# Mutating a minibinder against a cyanobacterial YlxR domain protein

The starting design is a 70-residue minibinder that meets its target, a YlxR domain-containing protein from Cyanophyceae, with an opening loop and two helices.

Target: MTPPRQRTTQKHKMPPGTRRCLSCRTLAPREQFWRVVRLFPSHQVVLDQGMGRSAYLCPRRECLQQAQQKNRLGKVLKTPIPPEIYATLWARITIPDPVPDTHLPNAQSDPQYRESGGHG

Starting binder: EEEEYEFDEDDERLIRYILDRIKIYLKNGELEKAEEFINEAADFLKDFLFDKKLSKEEVIRKAIEYVRNN

Predicted starting complex, target first:
């Protein structure tokens, strides 16, 4: 069944587990997309999980840029999108920015990061 | 530009949850709670069940009528 394009008055169902990118309109399994959620009932906007109105976006520069420039997230979710949502998504694309603060899980057994104060 | 929103199974779950809560409030005679809850869900109800053009007050009336007829 091809994805139908309804004119105005009808809503269409998405096949189970399938979502559509807000920007490029690509259909793919929901796991392939970032999920942006307006939580119900608070209307807080979060990423990844939560119950509420949702929008999906390819994790690609072009799709994020288009959605931001056209305010497609805000229009679909019917709420203003906090700038930190976009900042977080852009950081996911460019990756080199996050500096690993937690060096090693084993660092706990090393005296180095015990606040240099050491003992009591 | 087309329809900005397509139904998925998460939307169906949310709509069912909203309608069930409204029905419970109405059965319990809690009309004010039902109206407040509908107001919280108004834009969602307009997109999925009703017309986007409805005012919040119209959505409240239509949602109560819808649940009472089902």
């Amino acid at each position: 069944m091809t994805p139908p394009r309804q004119r105005t008055t009808q809503k269409h169902k998405m096949p189970p587990g399938t979502r559509r990118c807000l920007s490029c309109r690509t259909l793919a399994p929901r796991e392939q997309f970032w999920r942006v959620v307006r939580l119900f009932p608070s209307h807080q906007v979060v990423l990844d999980q939560g119950m509420g109105r949702s929008a999906y976006l390819c994790p690609r520069r072009e799709c994020l840029q288009q959605a931001q420039q056209k305010n497609r997230l805000g229009k679909v979710l019917k709420t203003p999108i906090p700038p930190e949502i976009y900042a977080t998504l852009w950081a996911r694309i460019t990756i080199p920015d996050p500096v690993p603060d937690t060096h090693l899980p084993n660092a706990q057994s090393d005296p180095q990061y015990r606040e240099s104060g050491g003992h009591g | 530009e087309e329809e900005e929103y397509e139904f998925d199974e998460d939307d169906e779950r949310l709509i069912r949850y909203i309608l069930d809560r409204i029905k419970i409030y109405l059965k319990n005679g809690e009309l004010e709670k039902a109206e407040e809850f509908i107001n919280e869900a108004a834009d969602f109800l307009k997109d999925f069940l009703f017309d986007k053009k409805l005012s919040k007050e119209e959505v409240i009336r239509k949602a109560i009528e819808y649940v009472r007829n089902n």

The binder's loop runs along target K11 to M14, and acidic residues at positions 6 to 10 reach target R19, R20 and R30. Hydrophobic side chains from both helices gather around target F40, while acids on the second helix meet target R38, R53 and K78.

All structures and outcomes here come from computer predictions, not measurements. Each trial mutates the best binder so far, called the template, and is compared with it.

1. D47 forms salt bridges with target R53 and K78. Does D to E at position 47 improve predicted affinity? Yes, it improves, and the mutation enters the template. E47 keeps both bridges, and its extra methylene may let it reach them more comfortably.

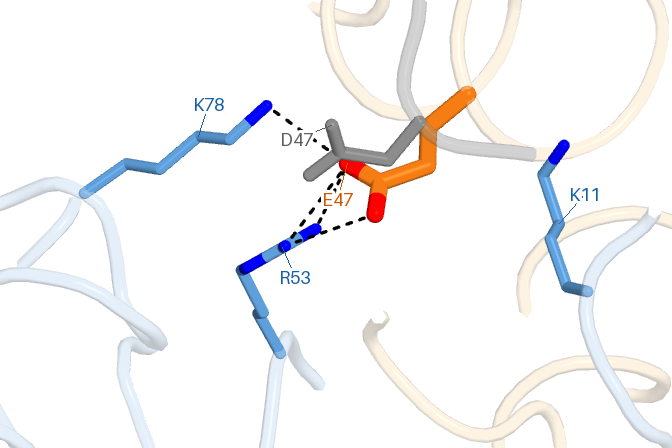
D to E at position 47 near target K11, R53 and K78, with the old side chain gray, the new one orange and target residues blue. Each close-up shows one of several predicted models, with close polar atoms joined by dashes; some don't hold up in repeat predictions, and the text doesn't count them.

2. F37 and A41 both pack against target F40. Is a version with F to M at position 37 and A to V at position 41 a better binder? No, it is predicted to be poorer. Both still touch F40, but binder D43 loses its bridge to target R38. Either the missing ring or the bulkier valine could spoil the fit.

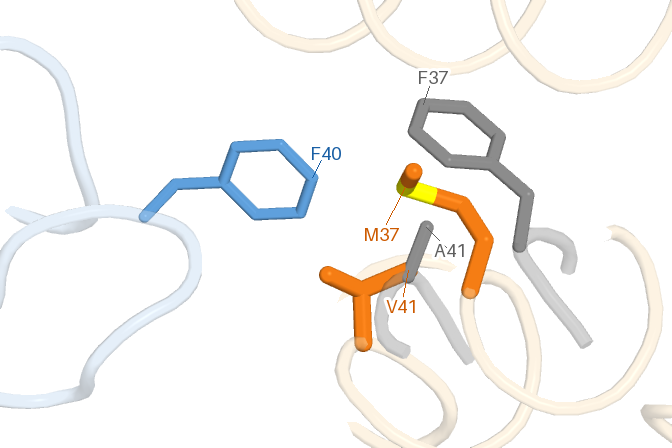
F to M at position 37 and A to V at position 41, beside target F40.

3. E9 rests on target P16, hydrogen-bonds to the G17 backbone and pairs with R19. Does E to K at position 9 strengthen or weaken the modelled complex? It weakens it greatly, leaving no reliable pose. Lysine probably repels the arginine that glutamate attracts.

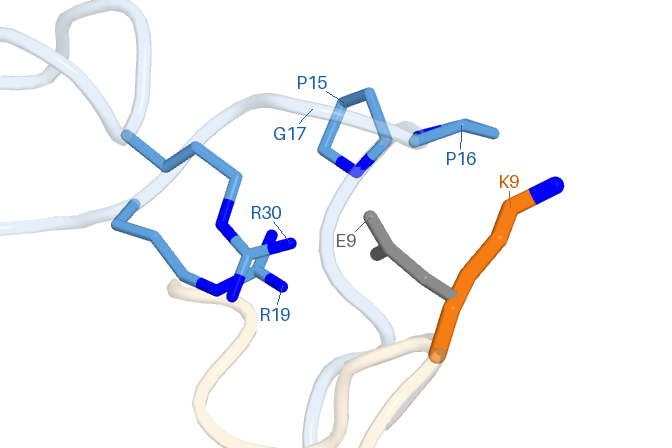
E to K at position 9, overlaid on the earlier pose near target P16, G17 and R19.

4. Does E to Q at position 9, the same partner of target P16, G17 and R19, improve predicted affinity? No, it drops sharply, and the binder cannot be placed with confidence. Glutamine keeps the size and can still hydrogen-bond, so the negative charge itself appears necessary.

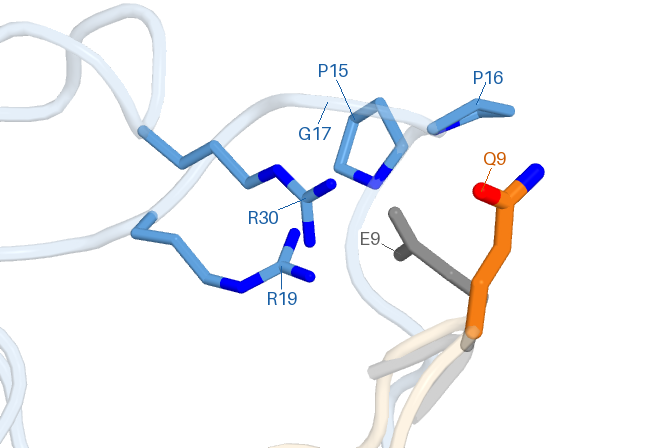
E to Q at position 9, near target P16, G17 and R19.

5. D10 bridges target R19 and R30, and E47 bridges target R53 and K78. Do D to R at position 10 and E to Q at position 47 make a better binder? No, the prediction is far poorer, with no trustworthy pose. Both remove acids facing basic patches, and their effects cannot be separated.

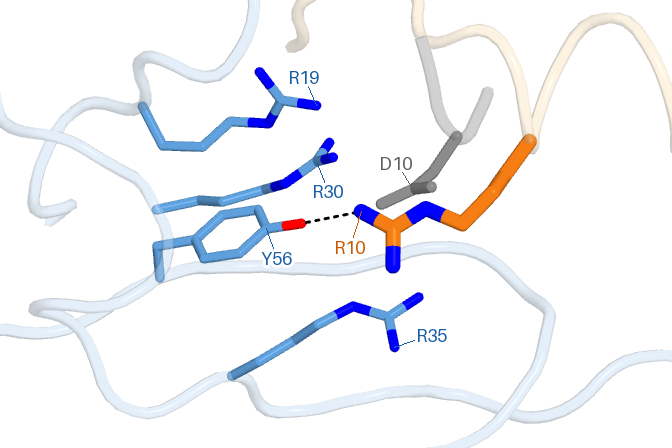
D to R at position 10, near target R19 and R30.

6. E6 lies against target M14 and pairs with R20 and R25, while A41 touches target F40. Do E to Q at position 6 and A to K at position 41 strengthen or weaken the modelled complex? They weaken it severely, and the pose becomes uncertain. Lost salt bridges, a long charged side chain in the hydrophobic cluster, or both could be responsible.

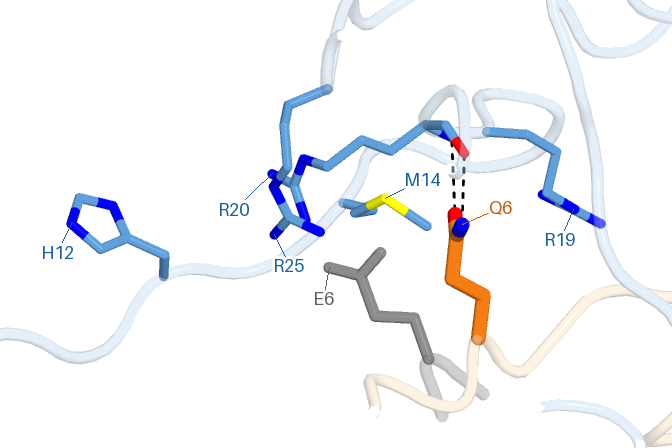
E to Q at position 6, near target M14, R20 and R25.

7. D43 pairs with target R38, and F48 grazes target R53. Do D to E at position 43 and F to Y at position 48 improve predicted affinity? Yes, and both join the template. E43 reaches target K78 as well as R38, while Y48 still only grazes R53. Longer reach is a plausible reason, though this trial isolates neither mutation.

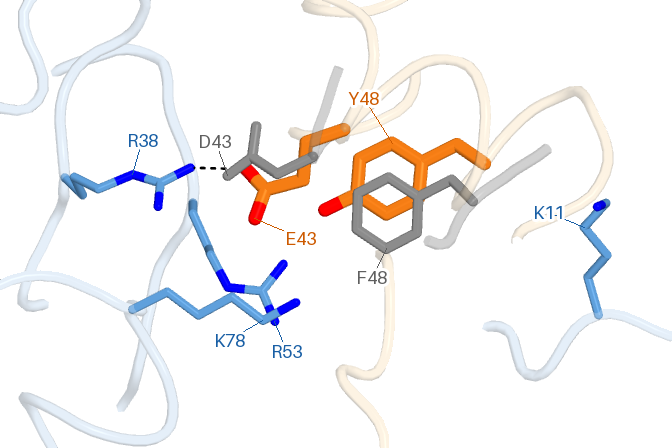
D to E at position 43 and F to Y at position 48, near target R38, R53 and K78.

8. E43 bridges target R38 and K78. Does E to R at position 43 give a better binder? No, it is predicted to be much poorer. The arginine hydrogen-bonds to target H43 and the K78 backbone, but sits close to target R38. Repulsion and the lost bridges likely outweigh these gains.

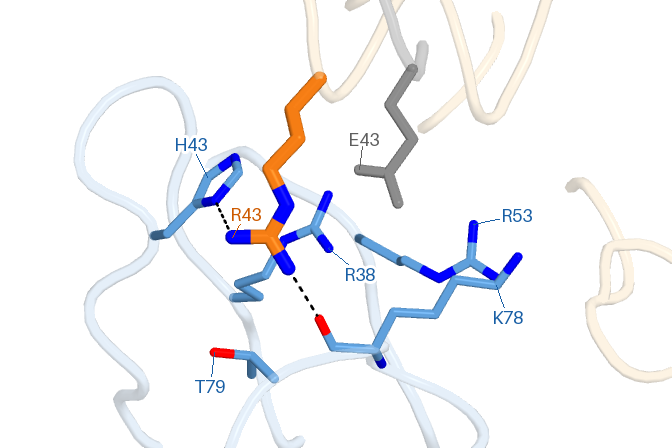
E to R at position 43, near target R38, H43 and K78.

9. F7 packs along target K11, H12 and K13 and makes a backbone hydrogen bond with M14, while R13 has no lasting target contact. Do F to D at position 7 and R to I at position 13 strengthen or weaken the modelled complex? They weaken it greatly. The pose shifts, D7 lies against target R19, and I13 brushes target M51. Losing the ring may unseat the loop, although the second mutation could contribute.

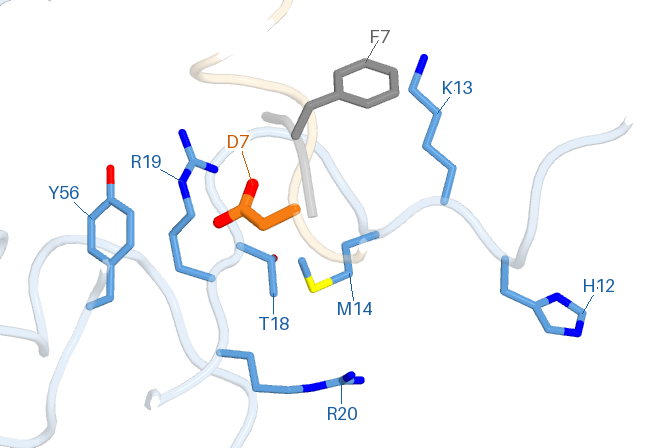
F to D at position 7, near target H12, K13, M14 and R19.

10. D8 packs against target M14 and R19 and forms a salt bridge with the latter. Does D to G at position 8 improve predicted affinity? No, it drops. Glycine holds no stable contact, the binder moves, and its F7 leaves target K11 and H12. The lost bridge and a floppier backbone may both matter.

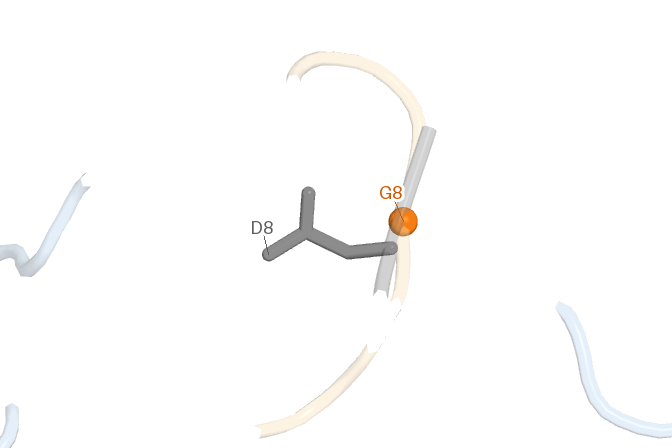
D to G at position 8, with the old binder overlaid on the new pose.

11. E6 touches target H12, M14 and R20, forming a salt bridge with R20. Does E to R at position 6 give a better binder? No, the two are predicted to be on par, so the template stays. R6 only skims target H12, but in the shifted pose binder D10 gains target R35 and Y56, perhaps compensating. This tolerance casts suspicion on the lysine at position 41 in trial 6.

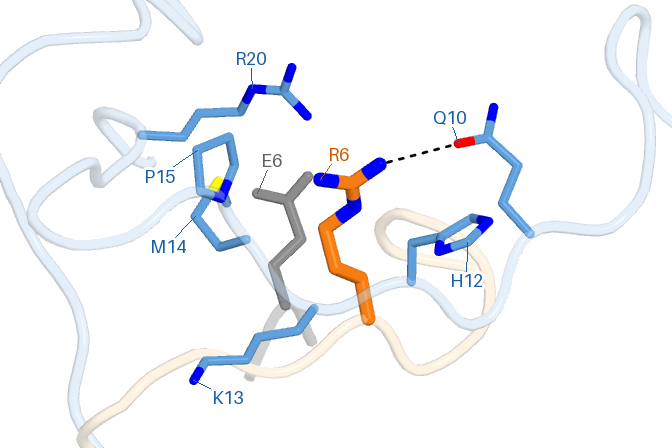
E to R at position 6, near target H12, M14 and R20.

12. Y17 packs against target M51, and Y48 grazes target R53. Do Y to F at position 17 and Y to M at position 48 strengthen or weaken the modelled complex? They weaken it. F17 keeps its contact, while M48 makes no consistent one. Such small contact changes do not reveal which mutation is responsible.

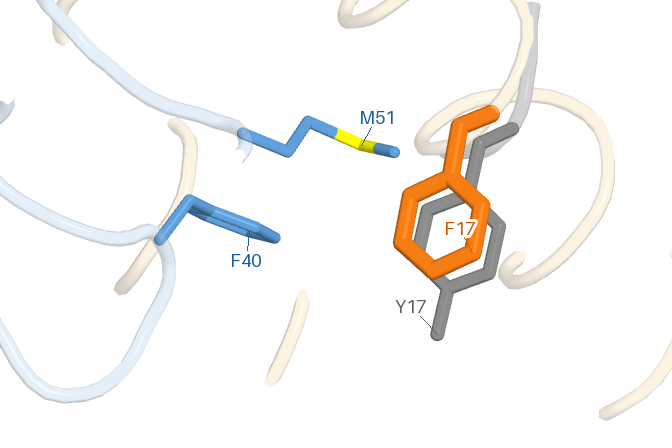
Y to F at position 17, near target F40 and M51.

13. Y48 has only that light contact with target R53. Does Y to E at position 48 improve predicted affinity? No, it falls steeply. E48 bridges target R38, R53 and K78, but the pose shifts and binder Y5 and E6 lose contacts. The new acid may compete with binder E43 and E47 for partners, or the ring may support the binder's own structure.

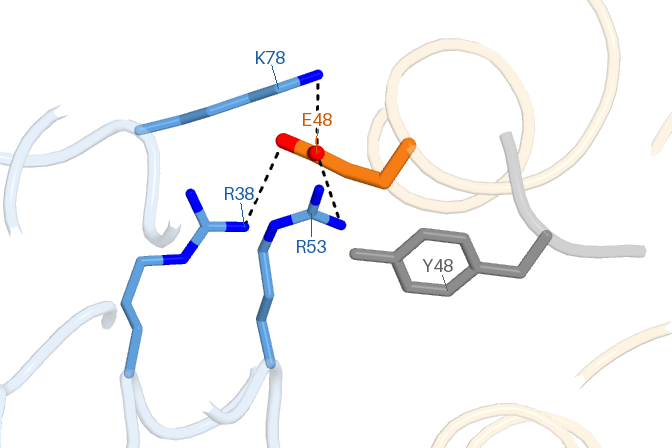
Y to E at position 48 near target R38, R53 and K78, with the old binder overlaid on the new pose.

14. F50, in a loop after the second helix, makes no regular target contact. Does F to M at position 50 give a better binder? No, it is predicted to be far poorer. M50 brushes target Q10, while binder E6 and F7 lose target H12 and binder E43 loses target R38. Direct contacts at position 50 do not explain this, and the ring may brace the fold.

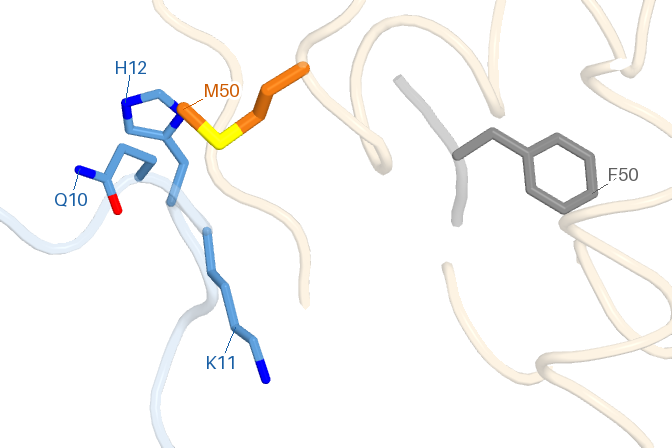
F to M at position 50 near target Q10, K11 and H12, with the old binder overlaid on the new pose.

15. I18 packs against target F40. Does I to R at position 18 strengthen or weaken the modelled complex? It weakens it greatly. R18 still touches F40, but binder F7 and E40 lose contacts. A positive charge probably suits this hydrophobic cluster poorly.

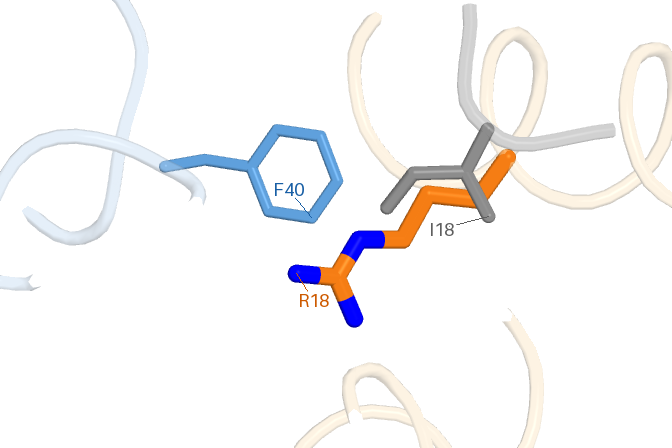
I to R at position 18, beside target F40.

16. F7 lies along target K11 to K13, its backbone bonded to M14. Does F to Y at position 7 improve predicted affinity? Yes, and Y7 enters the template. It keeps those contacts, and both it and binder Y5 gain backbone hydrogen bonds with target H12. Tyrosine may seat the loop better among these polar residues, though no specific bond to its hydroxyl appears.

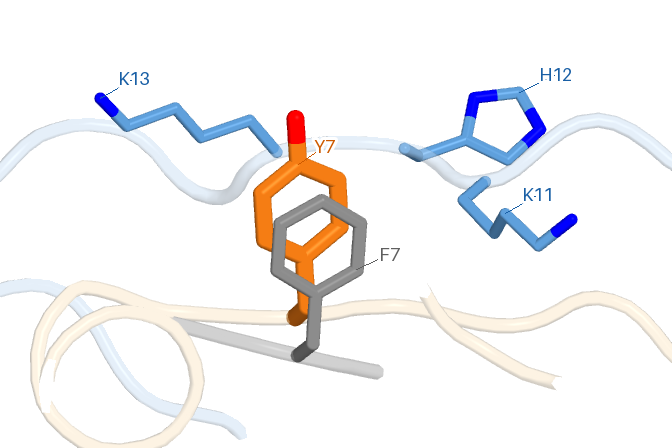
F to Y at position 7, near target K11, H12 and K13.

17. E1, at the binder's tip, has no persistent target contact. Does E to P at position 1 give a better binder? No, the predictions are on par, and the template stays. Proline also holds no contact, so this end probably contributes little.

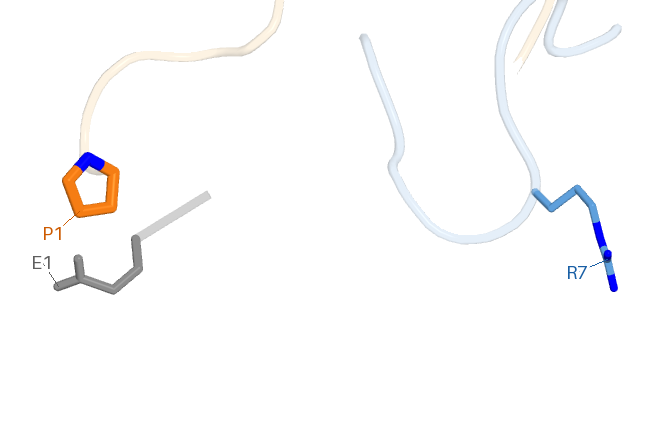
E to P at position 1, near target R7.

18. E40 lightly touches target F40 and P41, while K46 has no stable target partner. Do E to N at position 40 and K to A at position 46 strengthen or weaken the modelled complex? They weaken it. N40 packs more closely against both target residues and A46 stays clear, so the contacts leave the loss unexplained.

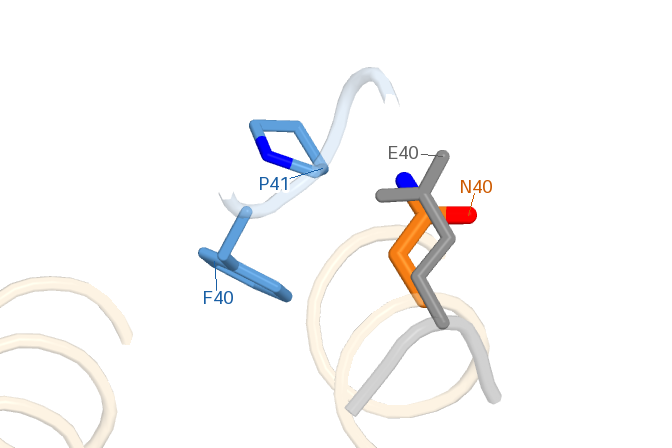
E to N at position 40, beside target F40 and P41.

19. In the current template, E43 bridges target R38 and R53. Does E to D at position 43 improve predicted affinity? No, it drops sharply. Aspartate retains only the R38 bridge. The charge is unchanged, so length appears to matter, supporting a role for E43 in trial 7.

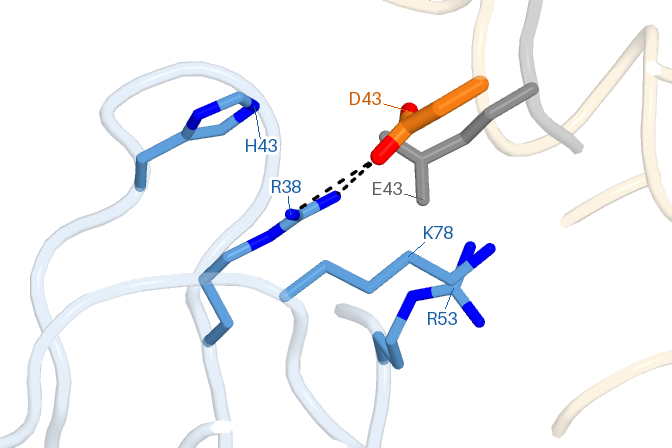
E to D at position 43, near target R38 and R53.

The best design is the template from trial 16, carrying F to Y at positions 7 and 48 and D to E at positions 43 and 47. It has a confidently modelled interface and is predicted to bind far better than the start.

Final binder: EEEEYEYDEDDERLIRYILDRIKIYLKNGELEKAEEFINEAAEFLKEYLFDKKLSKEEVIRKAIEYVRNN

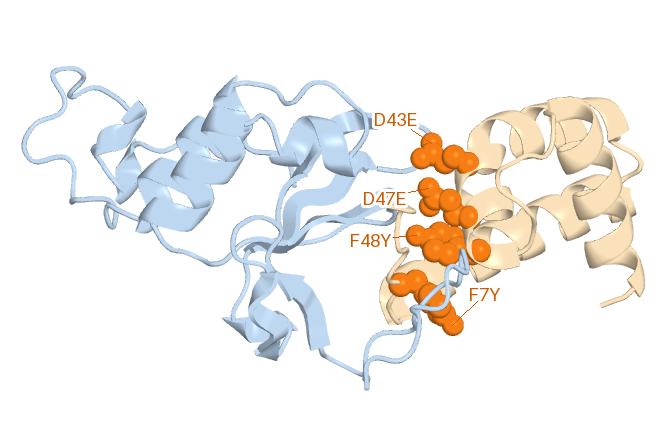
The final complex, with the target pale blue, the binder pale orange and side chains that differ from the start as orange spheres.

The predictions favor a binder that holds three parts of this target. Along target K11 to M14, they favor an aromatic residue at position 7, with tyrosine the best tried, followed by acids facing target R19: glutamate at 9, aspartate at 8 and probably aspartate at 10. Around target F40, they favor hydrophobic packing, with isoleucine at 18 and the original L14, Y17, F37, A41 and F44 retained, though these five were not tested individually. At target R38, R53 and K78, they favor glutamate over the shorter aspartate at 43 and 47.

Positions 1 and 6 tolerate the mutations tried there alone. The predictions argue against removing the charge at 9, placing positive charge at 9, 18 or 43, and replacing the rings at 48 and 50, however little they touch the target. Even on this basic surface, an extra acid that makes new salt bridges can lower predicted affinity.